Researcher: A glutamate sits between two isoleucines on a strand of the bacterial RNA-binding protein KhpA, an acid flanked by greasy side chains. I have an antibody Fv aimed at that site.

KhpA, the target: MKSLIEDIVKALVDQPGEVQIKEVIGEHAHVLELRVAKDDLGKVIGKGGAHASAIRTLMSAASGKEKKRYILEIIEH

Starting Fv: VH: EVQLQQSGVELVRAGSSVKMSCKASGYTFDDYYLNWVKQRPGQGLEWIGYNFIVLDRATYNEKFKGKTTLTVDKSSNTAYMQLRSLTSEDSAVYFCARSGPDLGPFYFDYWGQGTTLTVSS VL: DIQMTQIPSSLSASLGDRVSISCRASQDISDILNWYQQKPDGTIKLLIYFADNLESGVPSRFSGSGSGTDYSLTISNLEQEDIATYFCQQNFESPITFGGGTKLEIK

Computed backbone of the complex, before any changes:
């Protein structure tokens, strides 16, 4: 999951070298803490949230396959 | 059905502390953020902070960091806000509001009914 | 902190009118702009998220628009139930900030 989301986000942003994902294991879910350059936050979210919605849909589908719950948290740099 | 049920009206003396609650139902409490917002009469809305419940993490607006403590009880699906050293400036309606988990706390999709706090001298 | 300027602070309109409320941010907020309705009883609900997405259950006479620093909420065909105070909110940068509100009355 972490690698998949990292690759997607790096493709969306202008500063792929600033993309960082940390996986933190919570009690009932795994949290992917995504950090991007501040100027790239809008590119990750997309117009009207279109990118954010698409990423959430893919994570939901893939987490069923991995039998883990995943939550993506976007943290500004 | 998502609901945030807040505790009742508080009337307290200046200099004391108060702890108010926000009980969540109808969704997986641990997966979301729980925000707190202050509204004084004739003033707009001020964001106080949130708990990111799955990681047991609190984040504060610097303006409120010395005034407030935000906690959660996962077993009862309840968030708490404690206000300390109360003054008349703390008299307001306080709302809890859910956000996330859709890539972070970018909008508040459900709100509690508000708790009115009145601080008397 | 990002300042959110909301205009007008109040307005009075007739049933069936179309009104628009302006929200301006002190910097580009990349469409991370939301609109909330506060009814006279004090209850608050989400109307619009990410500038132009209508929340489920909100009537289609509500719409959002804008980009960059300038955003607006439009209410077409005003109804009695639209009597409320409307707030914009940016969530691009901490601390989260709100506009000063627009009180809508029906004359």
């Amino acid at each position: 999951m972490k690698s998949l989301i990292e690759d997607i986000v790096k493709a969306l942003v202008d500063q792929p070298g600033e993309v960082q994902i940390k996986e933190v294991i919570g009690e009932h879910a795994h949290v992917l803490e995504l950090r991007v350059a501040k100027d790239d936050l809008g590119k990750v979210i997309g117009k009207g949230g279109a990118h954010a919605s698409a990423i959430r849909t893919l994570m939901s589908a893939a987490s069923g396959k991995e039998k883990k719950r995943y939550i993506l948290e976007i943290i500004e740099h | 059905e998502v609901q945030l049920q807040q505790s009742g009206v508080e009337l307290v003396r200046a200099g004391s502390s108060v702890k108010m609650s926000c009980k969540a139902s109808g969704y997986t409490f641990d997966d979301y953020y729980l925000n707190w917002v202050k509204q004084r009469p004739g003033q707009g809305l001020e964001w106080i902070g949130y708990n990111f419940i799955v990681l047991d993490r609190a984040t504060y607006n610097e303006k409120f960091k010395g005034k407030t403590t935000l906690t959660v009880d996962k077993s009862s699906n309840t968030a708490y806000m404690q206000l300390r050293s109360l003054t008349s400036e703390d008299s307001a309606v306080y709302f809890c509001a859910r956000s996330g988990p859709d890539l972070g706390p970018f909008y508040f999709d459900y709100w509690g009914q508000g708790t009115t706090l009145t601080v008397s001298s | 902190d990002i300042q959110m300027t909301q205009i007008p602070s109040s307005l009075s309109a007739s049933l069936g009118d179309r009104v628009s409320i302006s929200c301006r941010a002190s910097q580009d907020i990349s469409d991370i702009l939301n609109w909330y309705q506060q009814k006279p009883d004090g209850t608050i609900k989400l109307l619009i998220y990410f500038a132009d997405n209508l929340e489920s259950g909100v009537p289609s006479r509500f719409s959002g628009s804008g980009s960059g620093t300038d955003y607006s909420l439009t209410i077409s065909n005003l109804e009695q139930e639209d009597i409320a105070t409307y707030f914009c909110q940016q969530n691009f940068e901490s601390p989260i900030t709100f506009g000063g509100g627009t009180k809508l009355e029906i004359k």

Modeller: That is Glu73, between Ile71 and Ile74. Every structure and outcome here is predicted, not measured. Numbering is sequential along each chain; antibody residues carry HC (heavy chain) or LC (light chain), and unlabelled residues are the target's.

HC Tyr33 hydrogen-bonds to Glu73, while HC Phe52 and HC Leu55 cover Val31. HC Phe106, LC Ile32 and LC Phe50 surround helical Ile45, and LC Phe92 lies against Lys38 and Leu41.

Researcher: Is the mutant with HC L103H/P105Q and LC S94R an improvement?

Modeller: Yes, a predicted improvement. HC Gln105 hydrogen-bonds to Arg56 and the Ile74 backbone, where proline made no steady contact. That plausibly outweighs losing HC Leu103's packing and HC Asp102's salt bridge to Arg56, though no substitution is isolated. This becomes the template, the running best on which mutants are built.

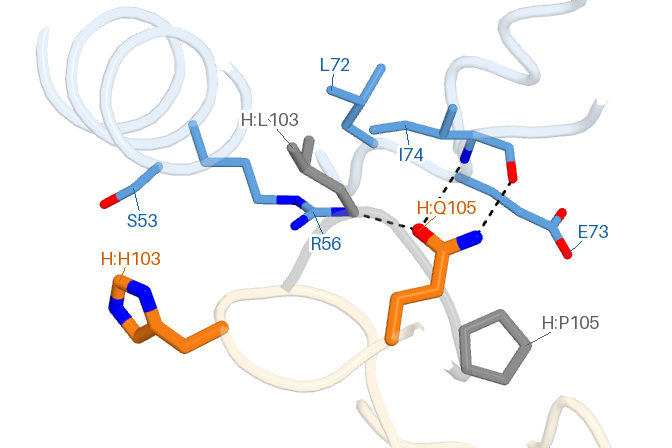
HC L103H/P105Q near Arg56 and Ile74, the old binder overlaid on the new pose, with old side chains gray, new ones orange and target residues blue. The close-ups each come from a single predicted structure, whose polar contacts are dashed; the text goes by what most predictions agree on, which may be fewer bonds.

Researcher: I can only afford mutants that improve binding. Does HC R57K/D102L with LC S30N qualify?

Modeller: It doesn't; predicted binding goes down. HC Leu102 finds hydrophobic company in Ala52, Leu72 and Ile74, but HC Gln105 and HC Pro101 lose their hydrogen bonds to Arg56. HC Lys57, shorter than arginine, also drops the Glu33 salt bridge.

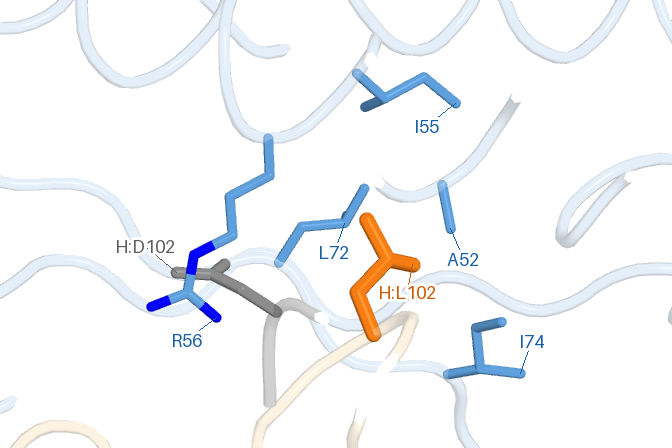
HC D102L near Ala52, Leu72 and Ile74, with the old binder overlaid on the new pose.

Researcher: What does LC S30Q/F92Y/E93D/R94T do to binding?

Modeller: Nothing notable; predicted binding holds steady. LC Gln30 and LC Tyr92 add hydrogen bonds to the backbone around Lys38, and LC Asp93 preserves the Lys38 salt bridge. The new bonds may merely replace bonds to water. The template stays.

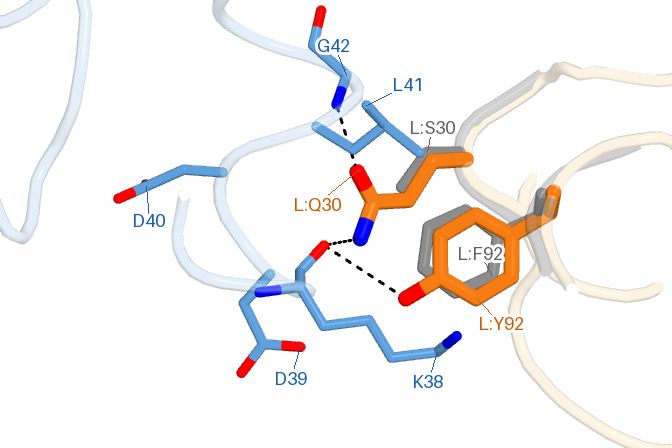
LC S30Q/F92Y beside Lys38, Asp39, Leu41 and Gly42.

Researcher: Does HC R57M/D102N with LC F92S represent an improvement?

Modeller: No, a predicted regression. Uncharged HC Met57 cannot form the Glu33 salt bridge, and little LC Ser92 gives up the ring's packing on Lys38 and Leu41. Either loss could be responsible.

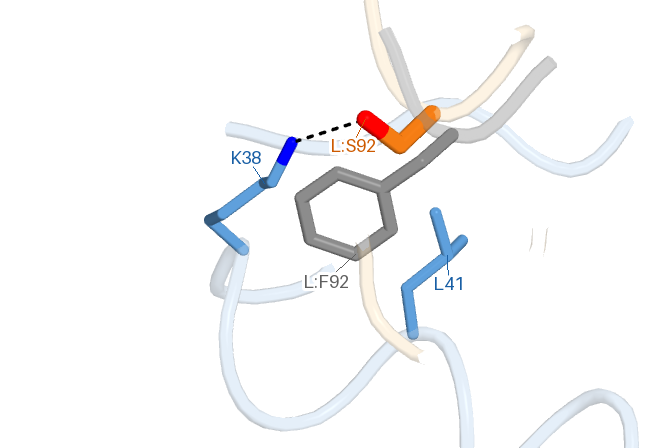
LC F92S beside Lys38 and Leu41.

Researcher: Would HC R57Y/Q105G with LC D52Y earn a place in my budget?

Modeller: It wouldn't; predicted binding falls sharply. HC Gly105 has no side chain and loses the hold on Arg56 and Ile74. HC Tyr57 hydrogen-bonds to Glu73 and LC Tyr52 rests against Lys47, but they sacrifice salt bridges to Glu33 and Lys47, respectively.

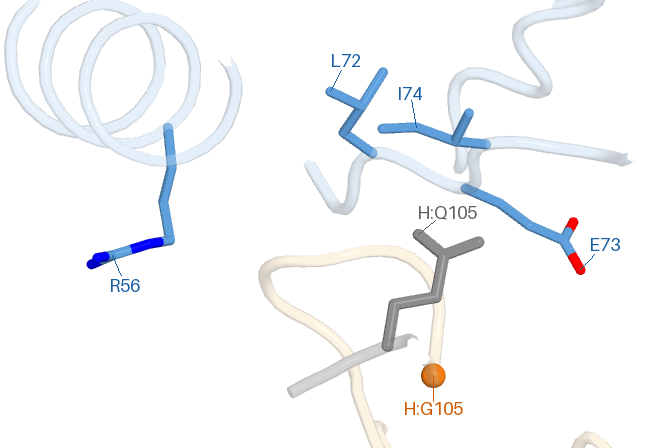
HC Q105G near Arg56 and Ile74.

Researcher: What happens with HC Y33S/F52W/D102Y and LC Y49S?

Modeller: Modelled binding weakens. HC Ser33 is too short to keep the tyrosine's contacts with Glu73, and HC Trp52 leaves Val31 for Glu33. HC Tyr102 gains packing against Arg56, apparently too little to compensate.

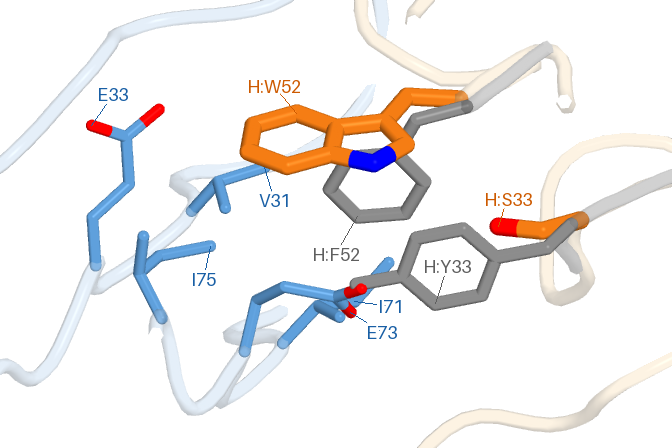
HC Y33S/F52W near Val31, Glu33 and Glu73.

Researcher: Is HC D31S/L55S with LC E93Y an improvement?

Modeller: No, it is predicted to bind less well. HC Ser31 loses the Arg69 salt bridge, and LC Tyr93 touches Lys38 without pairing its charge. HC Ser55 abandons Val24 and Val31, a hydrophobic patch that probably suits leucine better.

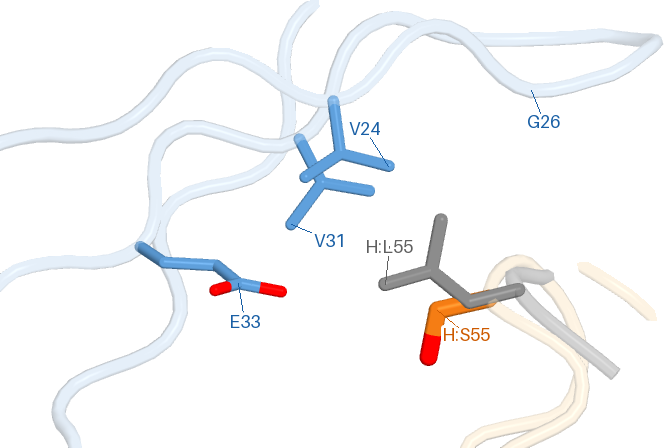
HC L55S near Val24 and Val31.

Researcher: Does LC Q27D/Y49F/F50S/R94Q qualify for the budget?

Modeller: It doesn't; computed binding drops. LC Ser50 hydrogen-bonds to the Gly48 backbone, but no longer covers Ile45 and Gly49. Glycines leave backbone exposed, which a flat ring can lie against. The damage may also be indirect, since HC Gln105 lets go of Ile74.

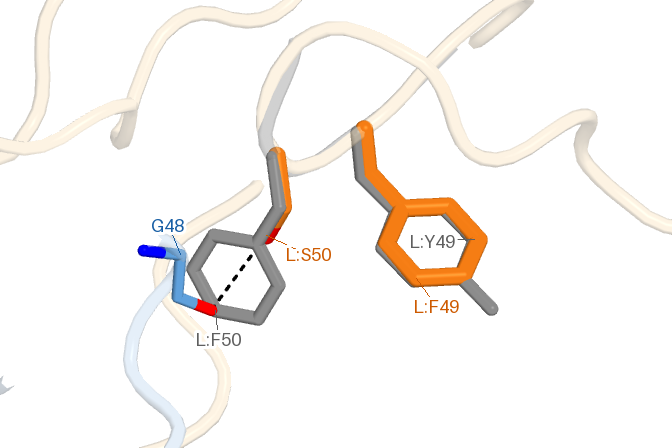
LC Y49F/F50S near Gly48, with the old binder overlaid on the new pose.

Researcher: What does HC Q105E with LC N53Y/E55Q/R94S do?

Modeller: It weakens predicted binding. HC Glu105 gains a salt bridge to Arg56 but loses the hydrogen bond to the Ile74 backbone, perhaps because a carboxylate cannot donate one as an amide can. LC Tyr53 adds packing on Lys47 and Gly48 without rescuing the mutant.

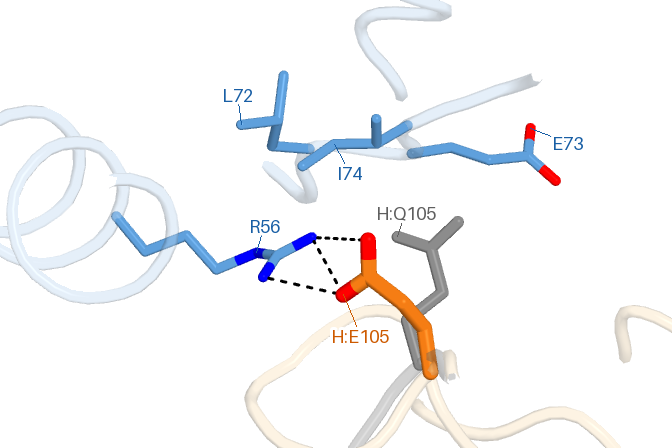
HC Q105E beside Arg56 and Ile74.

Researcher: Does HC V54L/D102T/G104R with LC P95T improve binding?

Modeller: Yes, in the predictions. HC Leu54 moves from Ile71 to the loop at Gly26 and His28. The other three new residues make little or no contact, but HC Pro101 now packs against Glu73, and LC Asp31 pairs with Lys47. They may act through loop shape, so credit belongs to the set. This is the new template.

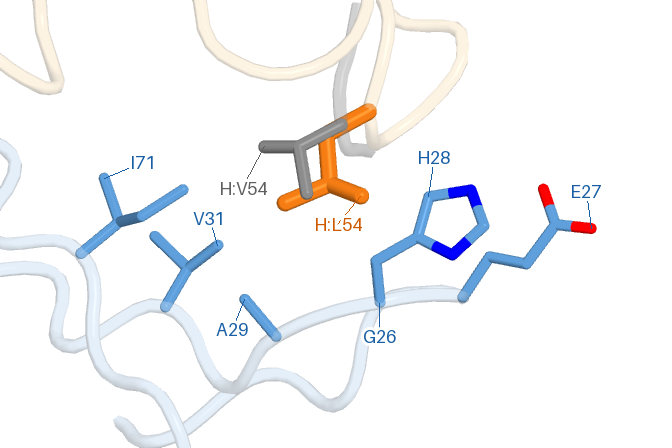
HC V54L near Gly26, His28 and Ile71.

Researcher: Is HC Y33F with LC I32Q/F92S worth paying for?

Modeller: No; predicted binding plunges, and the Fv has no reliable placement on the target. Judging from the template, HC Phe33 lacks the hydroxyl that bonded to Glu73, while both LC substitutions put polar groups where hydrophobic ones covered Leu41.

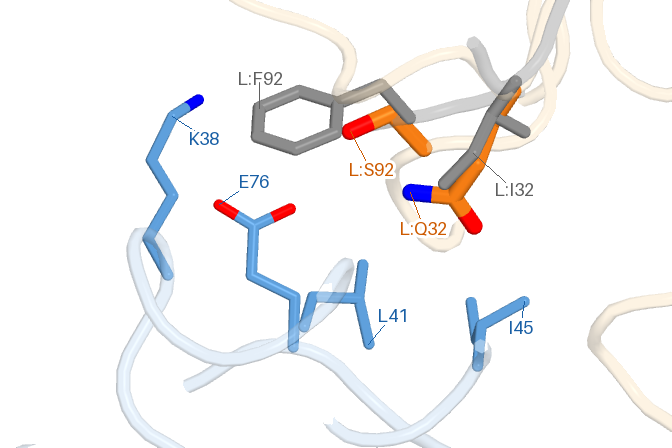
LC I32Q/F92S with Lys38, Leu41 and Ile45.

Researcher: How does HC Q105E with LC I32L/D52E/N53Y affect binding?

Modeller: It weakens it greatly in the model, again leaving the pose uncertain. HC Q105E and LC N53Y already appeared together in a weaker mutant. The other two look conservative, yet could disturb the fit against Leu41, Ile45 and Lys47. Without dependable contacts, that remains a guess.

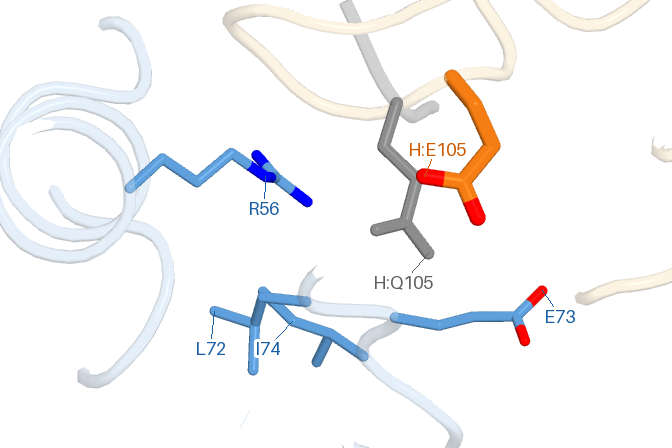
HC Q105E with Arg56 and Ile74.

Researcher: Is HC D31E/L54T/F106D with LC F92Y an improvement?

Modeller: No, a large predicted regression. HC Asp106 replaces a ring that spanned Ile45 and Ile74 with a charge that holds neither, a likely culprit. HC Thr54 only grazes the target, and HC Pro101 loses its contacts, although HC Glu31 keeps the Arg69 salt bridge.

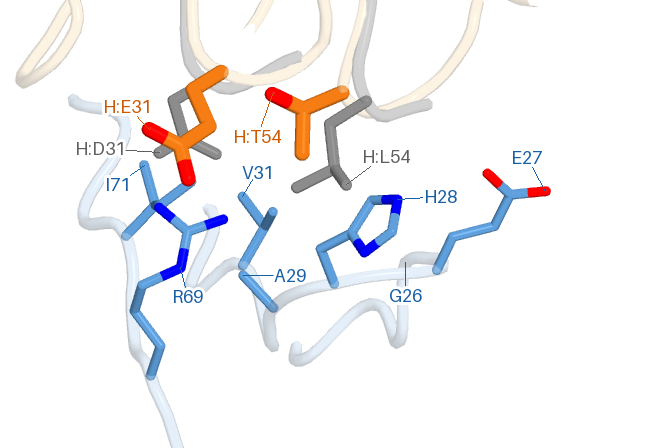
HC D31E/L54T near Gly26, Val31, Arg69 and Ile71.

Researcher: Does HC Y33K with LC S30G/F92Y make the cut?

Modeller: It doesn't; expected binding goes down. HC Lys33 forms a salt bridge with Glu73, but the tyrosine's packing is gone, as is HC Pro101's hold on Arg56, Ile71 and Glu73. LC Tyr92 retains its position's packing, so I suspect the HC substitution: opposite charge may not replace a fitting ring.

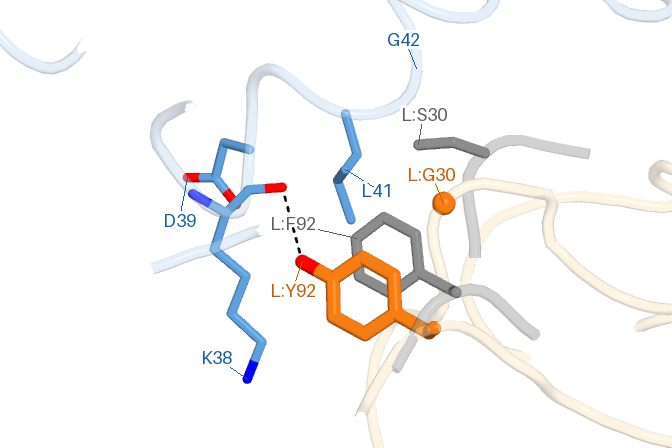
LC S30G/F92Y near Lys38, Leu41 and Gly42.

Researcher: What do HC D31N/L54F and LC S30L/F92D do?

Modeller: They weaken predicted binding severely, and no trustworthy pose emerges. HC Asn31 removes the charge that paired with Arg69, LC Asp92 puts an acid where a ring met Leu41, and HC Phe54 might crowd the His28 loop. These effects cannot be separated.

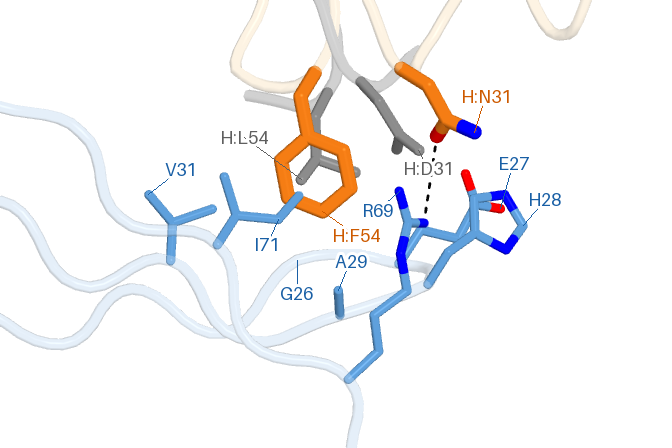
HC D31N/L54F with Gly26, His28 and Arg69.

Researcher: Which design is best overall?

Modeller: The one carrying HC V54L/D102T/L103H/G104R/P105Q and LC S94R/P95T. Its predicted binding is far better than the starting Fv's, with moderate confidence in the interface.

Its sequence: VH: EVQLQQSGVELVRAGSSVKMSCKASGYTFDDYYLNWVKQRPGQGLEWIGYNFILLDRATYNEKFKGKTTLTVDKSSNTAYMQLRSLTSEDSAVYFCARSGPTHRQFYFDYWGQGTTLTVSS VL: DIQMTQIPSSLSASLGDRVSISCRASQDISDILNWYQQKPDGTIKLLIYFADNLESGVPSRFSGSGSGTDYSLTISNLEQEDIATYFCQQNFERTITFGGGTKLEIK

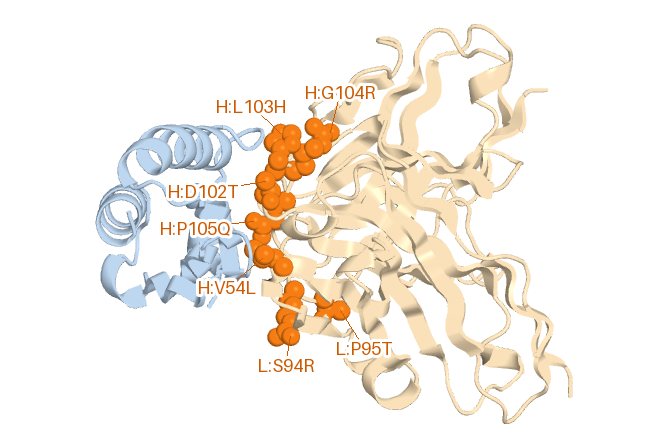
The final complex, with the target pale blue, the binder pale orange and side chains that differ from the start as orange spheres.

Researcher: So what does this target want from a binder?

Modeller: The predictions favor hydrophobic cover ringed by matching charges, though grouped substitutions make each position's role an inference. HC Phe106, LC Ile32 and LC Phe50 cover Ile45, an aromatic at LC 92 covers Leu41, HC Phe52 and HC Leu55 cover Val31, and HC Leu54 meets the His28 loop.

For polar contacts, they favor tyrosine at HC 33 for Glu73, and glutamine at HC 105 linking Arg56 to the Ile74 backbone. Around the rim, keep HC Arg57 facing Glu33, and acids at HC 31 for Arg69, LC 93 for Lys38, and LC 31 and LC 52 for Lys47.

Avoid small polar or charged side chains at the hydrophobic positions. Avoid, too, trading HC Tyr33 or HC Gln105 for a salt bridge: mutants that did so are predicted to bind less well.